Interviewer: The target is a PAS domain-containing protein from Ferrovibrio, possibly just one domain of it.

Its sequence is: MSVSAQRQPAADRHPNLVRLDAVRAAARQARMRAFLDYYTSMHPAGRLPARGDFDPLHIPRLLPHLMLVDVDRSSTAGLRFRVRVAGEYVTAATLPALAGRWLDEIDPAEYDTAVMIAARRSVAESGLLDHGYGRSAARFRLDFANLEYAHCPLAEDGETVSHILSFYQSEAFLRAD

The starting design is a 71-residue minibinder: MKKVNLTKEDFETMAKILVNYFGSGEKLGRKFYDENPQEGKHNVLDVAKFWYPELENPEDKRKLKEIFEKA

What is the site like?

Designer: It includes the target stretch F54, D55, P56, L57 and H58, followed by P60, R61 and L63. Strand residues L66, L68, R84 and V85, along with R51 and A99, complete a surface of mixed nonpolar and charged groups. All the structures and outcomes here are computed predictions, and none is a measurement.

Interviewer: Each step is compared with the best design so far, the parent sequence. What does the swap E54Q do in the binder's helix 3?

Designer: It is expected to hurt. Glutamine keeps the length of glutamate but drops its negative charge. Neither version is placed reliably on the target, so no particular contact can be blamed.

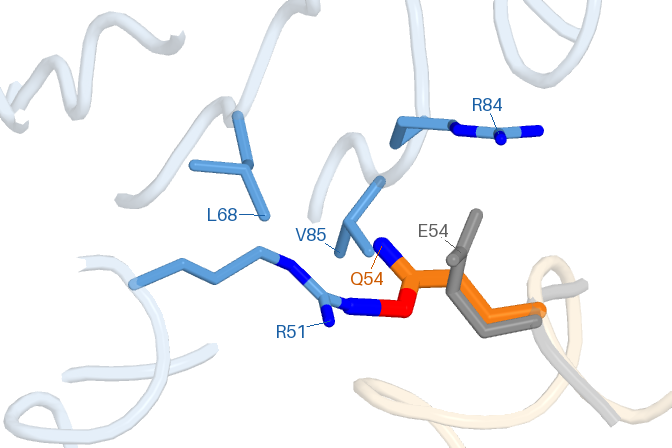
E54Q near target R51, L68, R84 and V85, with the old side chain gray, the new one orange and target residues blue. In every panel, a dashed line is a polar contact in that particular model; the text goes by what most predictions agree on, which may be fewer bonds.

Interviewer: What about N43P, in the same helix?

Designer: Predicted binding is reduced. Proline lacks the backbone NH that a helix uses for hydrogen bonding, so it may distort helix 3, though the pose is too uncertain to show any effect on contacts.

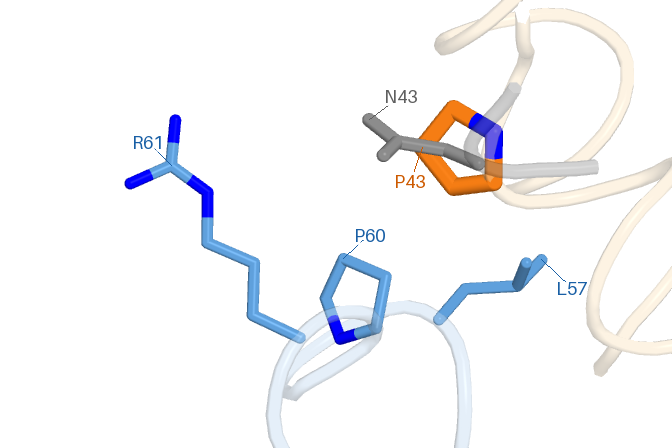
N43P with target L57, P60 and R61.

Interviewer: And N20E, S24T and R62K together?

Designer: They come out behind in the prediction. Helix 1 gains an acid, the following loop gains a branched side chain, and helix 4 trades one positive residue for another. Their effects cannot be separated.

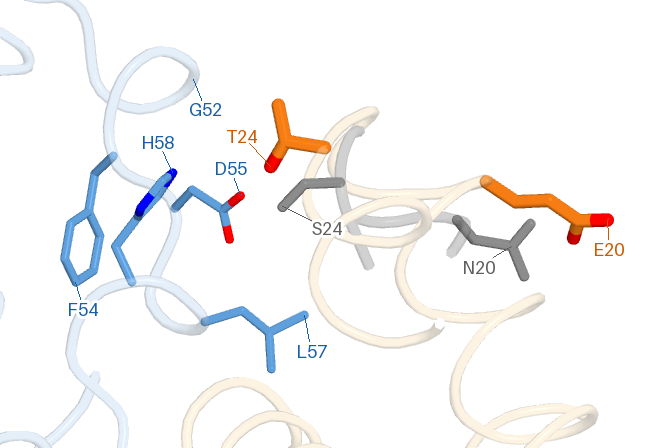
S24T and N20E with target G52, F54, D55, L57 and H58.

Interviewer: How do S24K, L28Y and F50E fare?

Designer: That step is predicted to diminish binding. It puts a positive charge in the loop, enlarges a helix 2 side chain and replaces an aromatic ring on helix 3 with an acid. The binder still has no settled position.

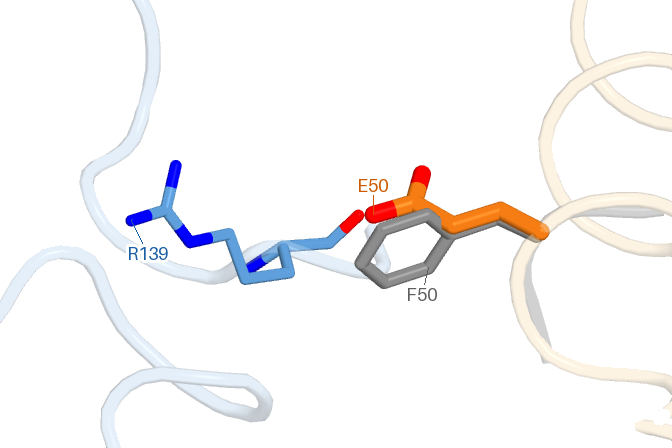
F50E near target R139, with the old binder laid onto the new pose.

Interviewer: Suppose F50E comes with L28M and E54I instead?

Designer: Predicted binding is again reduced. Both steps remove the F50 ring, which could cost useful nonpolar surface, but neither isolates that swap or gives dependable contacts.

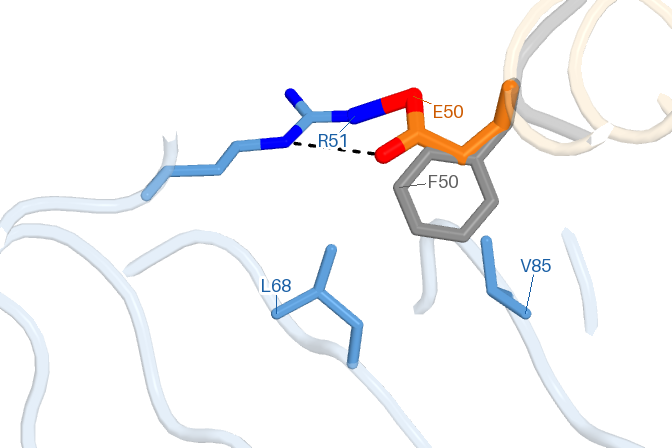
F50E near target R51, L68 and V85, with the old binder overlaid on the new pose.

Interviewer: What happens with S24E and E39N?

Designer: The pair is expected to hurt. A negative charge appears in the loop and another disappears from helix 3. With the docking unresolved, the cause is unclear.

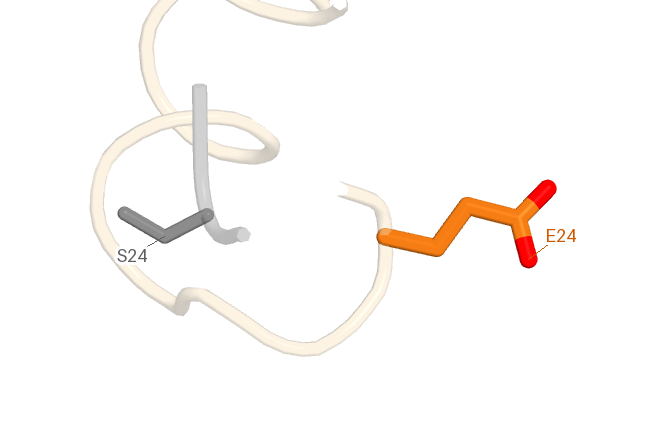
S24E, with the old binder laid onto the new pose and no target residue close enough to draw.

Interviewer: And S24R, E39Y and W51L?

Designer: This variant also falls behind in the prediction. The binder becomes more positive, and a broad tryptophan ring on helix 3 gives way to a smaller leucine. There is no trustworthy pose to say which matters.

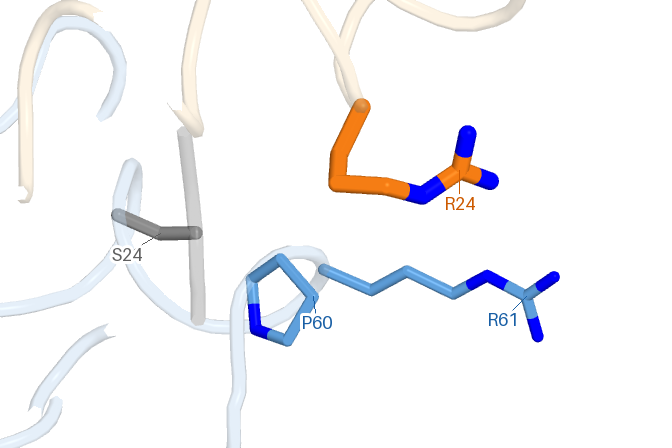
S24R near target P60 and R61, with the old binder superposed on the new pose.

Interviewer: What does F50H do alone?

Designer: It is predicted to diminish binding. Histidine keeps a ring but is smaller and more polar. As a lone swap, it suggests that binder position 50 prefers a hydrophobic side chain, even though its partners are uncertain.

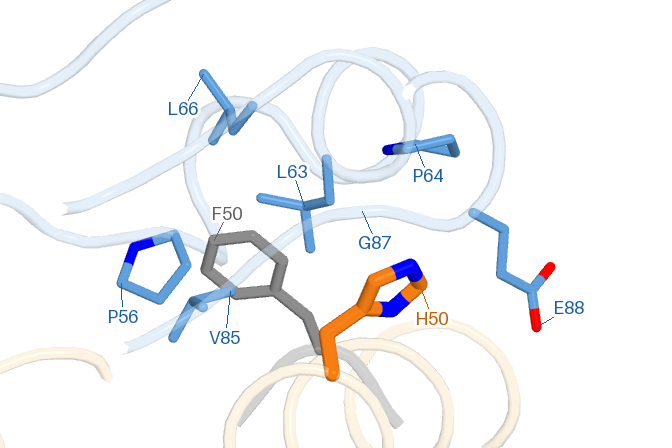
F50H among target P56, L63, L66 and V85.

Interviewer: How about F22L, G23D and E54Q?

Designer: Together they are expected to hurt. Helix 1 loses an aromatic ring, and a flexible loop glycine becomes an acid. E54Q is already unfavorable alone, so this says little about its companions.

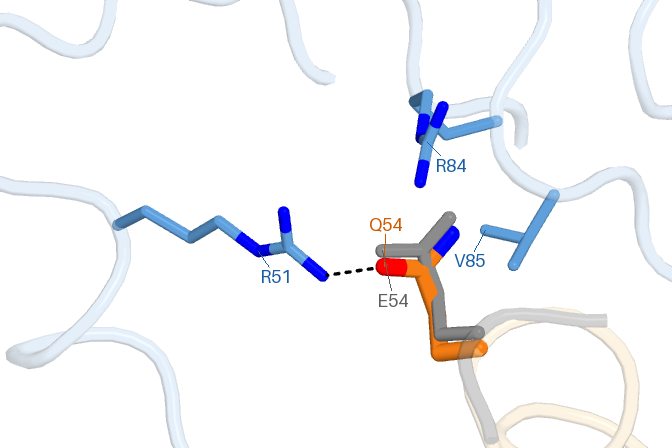
E54Q beside target R51, R84 and V85.

Interviewer: And G23A with F50L?

Designer: Predicted binding is reduced. Leucine keeps position 50 hydrophobic but lacks the flat ring, while alanine restricts the loop. Either might be responsible, and the placement remains doubtful.

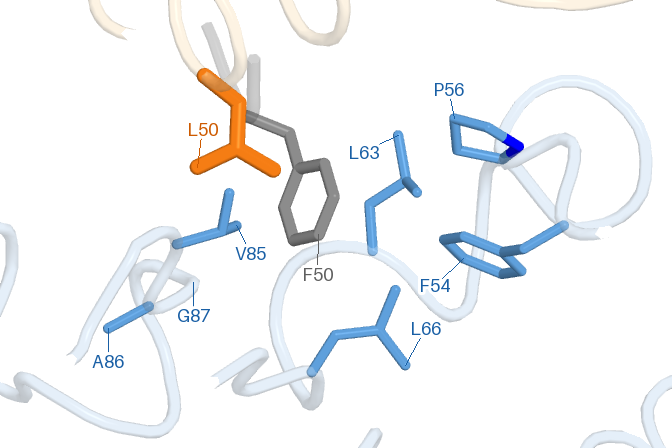
F50L among target F54, P56, L63, L66 and V85.

Interviewer: What of S24Y, F50Y and W51N?

Designer: They come out behind in the prediction, leaving the starting design as the parent sequence. The loop gains bulk, and both neighboring aromatic positions on helix 3 become more polar. That may make them harder to bury, but no firm contacts support the idea.

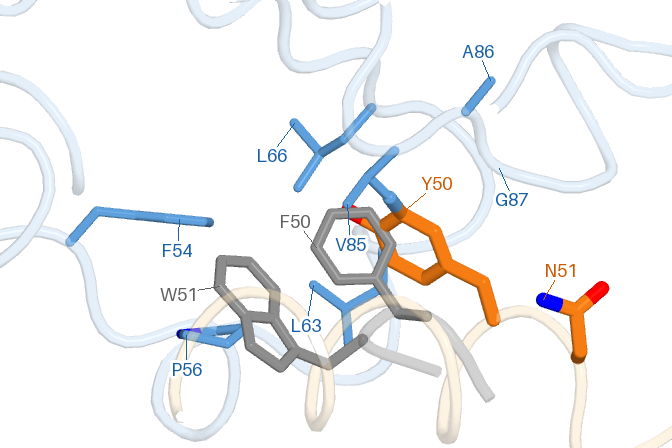
F50Y and W51N with target F54, P56, L63, L66 and V85.

Interviewer: How do G29A and N43I fare?

Designer: They are predicted to boost binding greatly, and both enter the parent sequence. The binder now takes a well-defined pose, with its I43 resting against target P60. A nonpolar side chain plausibly suits that proline ring better than the amide of asparagine does.

Binder A29 makes no consistent contact with the target. Alanine favors a helix more than glycine, so it may steady helix 2 and help indirectly. Since the swaps arrive together, neither can take sole credit.

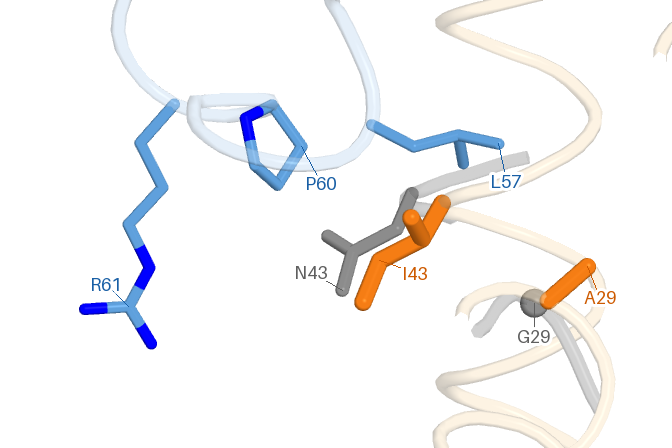
N43I and G29A with target L57, P60 and R61.

Interviewer: From that parent sequence, what do S24T and I43A do?

Designer: Predicted binding is sharply reduced, so the pair is not kept. Binder S24 hydrogen bonds to target D55 and H58, whereas T24 retains only the bond to D55. Binder A43 still meets target P60, though with a smaller side chain, and binder W51 gains contact with target V85. The lost H58 bond or the reduced bulk against P60 could outweigh that gain, but this step cannot distinguish them.

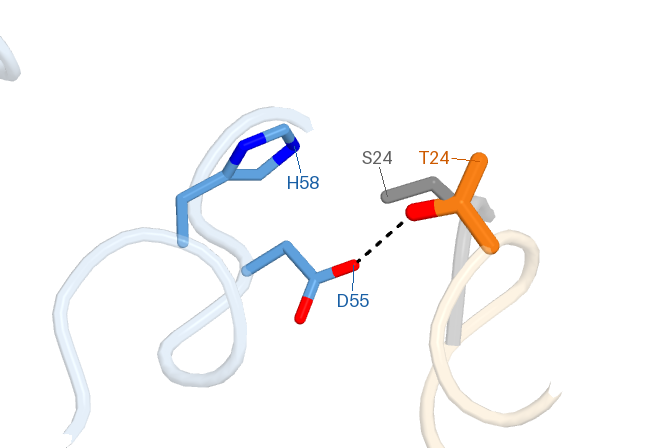
S24T beside target D55 and H58.

Interviewer: And if I43A comes with A15L and D46A?

Designer: That combination is expected to help, and all three swaps carry forward. On helix 1, A15 has no lasting contact, but the longer L15 reaches target L57. A43 stays against target P60. On helix 3, D46 only grazes target L63, while A46 lightly brushes both P60 and L63.

The surroundings shift too. The backbones of binder S24 and G25 gain hydrogen bonds to target D55. Binder W51 gains target V85 and loses F54, and binder L28 comes away from target L57. Added nonpolar contact and the removal of a charge beside a leucine are both plausible benefits. I43A itself may merely be tolerated.

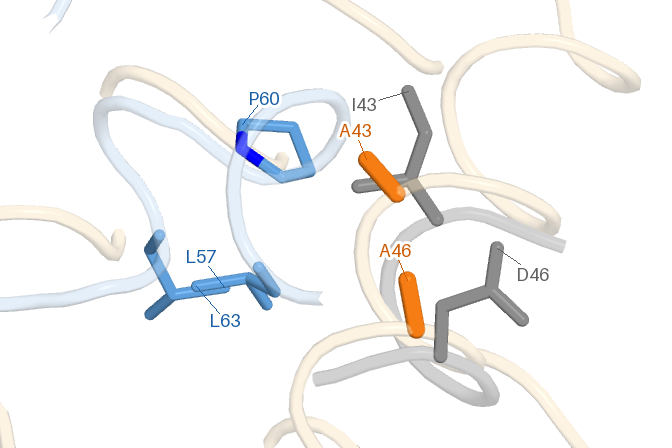
I43A and D46A with target L57, P60 and L63.

Interviewer: What does S24T do by itself in this background?

Designer: Predicted binding is improved, and T24 joins the parent sequence. Serine's hydrogen bonds to target D55 and H58, including the backbone bond, give way to packing against target L57. Threonine's extra methyl group may suit that leucine. Binder L28 and F32 also settle against L57, and binder W51 regains target F54. Meanwhile, binder F22 leaves target D55 and P56, and binder V47 leaves target L63.

My inference is that enclosing L57 is worth more here than the lost contacts. Both S24T and I43A are now in the parent sequence, although they fall far behind as a pair without L15 and A46. Their effect depends on context, and losing the H58 bond cannot alone explain that earlier result.

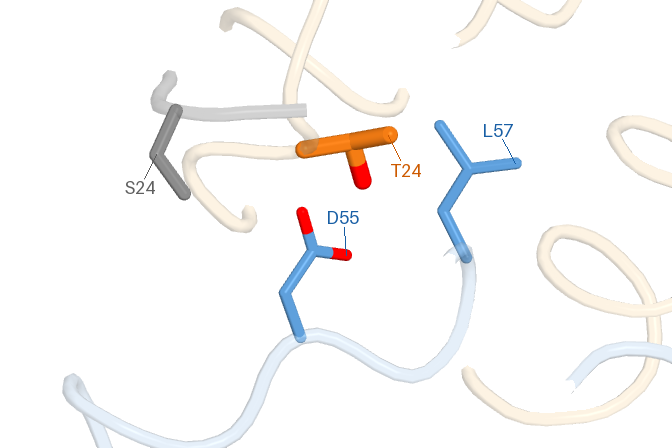
S24T near target D55 and L57, with the old binder laid onto the new pose.

Interviewer: What about F32I, in helix 2?

Designer: Predicted binding is essentially unchanged, and the parent sequence keeps F32. The phenylalanine lies against target L57, whereas isoleucine only skims it. Close contact from this ring seems dispensable when a sizable hydrophobic side chain remains.

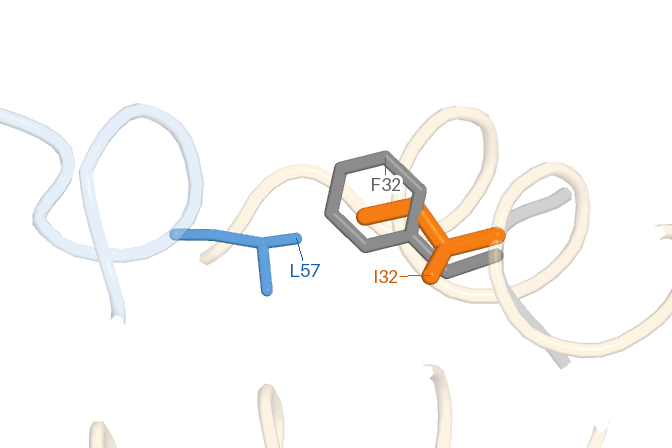
F32I beside target L57.

Interviewer: And G23V with F32V?

Designer: They come out far behind in the prediction and are not kept. Binder G23 just brushes target D55, while V23 makes glancing contact with G52, F54, D55 and P56 without packing firmly. V32 has no persistent target contact, and binder T24 also loses its hold on target L57.

A branched valine may force the loop out of a shape that glycine allows, and the shorter side chain at 32 may leave L57 less covered. The tolerance of F32I makes G23V a suspect, but valine is smaller than isoleucine, so either swap could contribute.

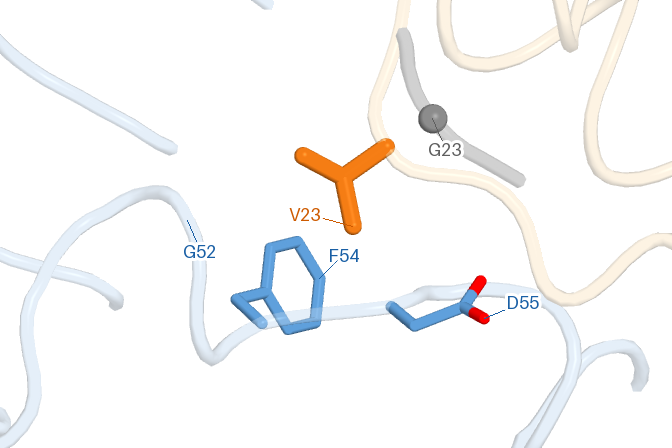
G23V with target G52, F54 and D55.

Interviewer: Which design is best overall?

Designer: The one carrying A15L, S24T, G29A, N43A and D46A. Its predicted binding is greatly improved over the start, and its interface is modelled with confidence.

Its sequence is: MKKVNLTKEDFETMLKILVNYFGTGEKLARKFYDENPQEGKHAVLAVAKFWYPELENPEDKRKLKEIFEKA

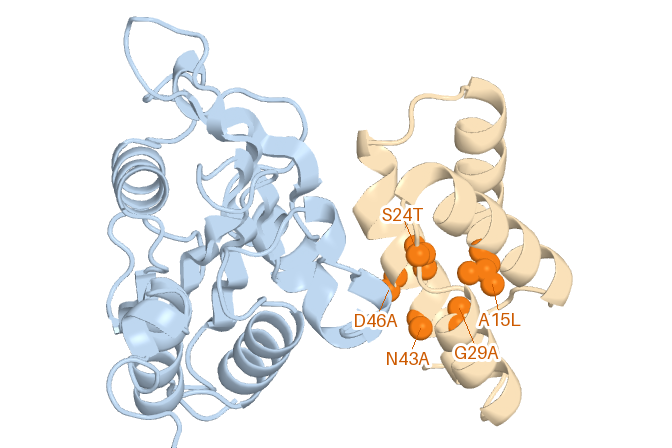
The whole final complex, with the target pale blue, the binder pale orange and side chains that differ from the start as orange spheres.

Interviewer: So what does this target want from a binder?

Designer: The predictions favor a hydrophobic face built largely on helix 3. Binder F50 lies against target F54, P56, L63, L66 and V85, and binder W51 against target R51, F54, P56, L68 and V85. Smaller nonpolar residues extend that face, with binder V47 on target P56 and L57, A43 on target P60, and P53 on target A99. Binder T24, L28 and F32 gather around target L57, with L28 also reaching H58. Isoleucine is tolerated at 32.

Polar contacts complete the interface. The binder's G25 backbone hydrogen bonds to target D55, and binder E39 and E54 form salt bridges with target R61 and R84, respectively. The latter may explain why E54Q is expected to hurt. Binder L15, A29 and A46 belong to favored combinations, though none is a main contact in the final model.

The predictions therefore favor keeping large hydrophobic aromatics at 50 and 51, acids facing those arginines, and threonine at 24 in the company of L15 and A46. They argue against proline at 43, a polar replacement for F50 and neutralizing E54. They also strongly disfavor valines at both 23 and 32, a pairing that loosens the packing around target L57.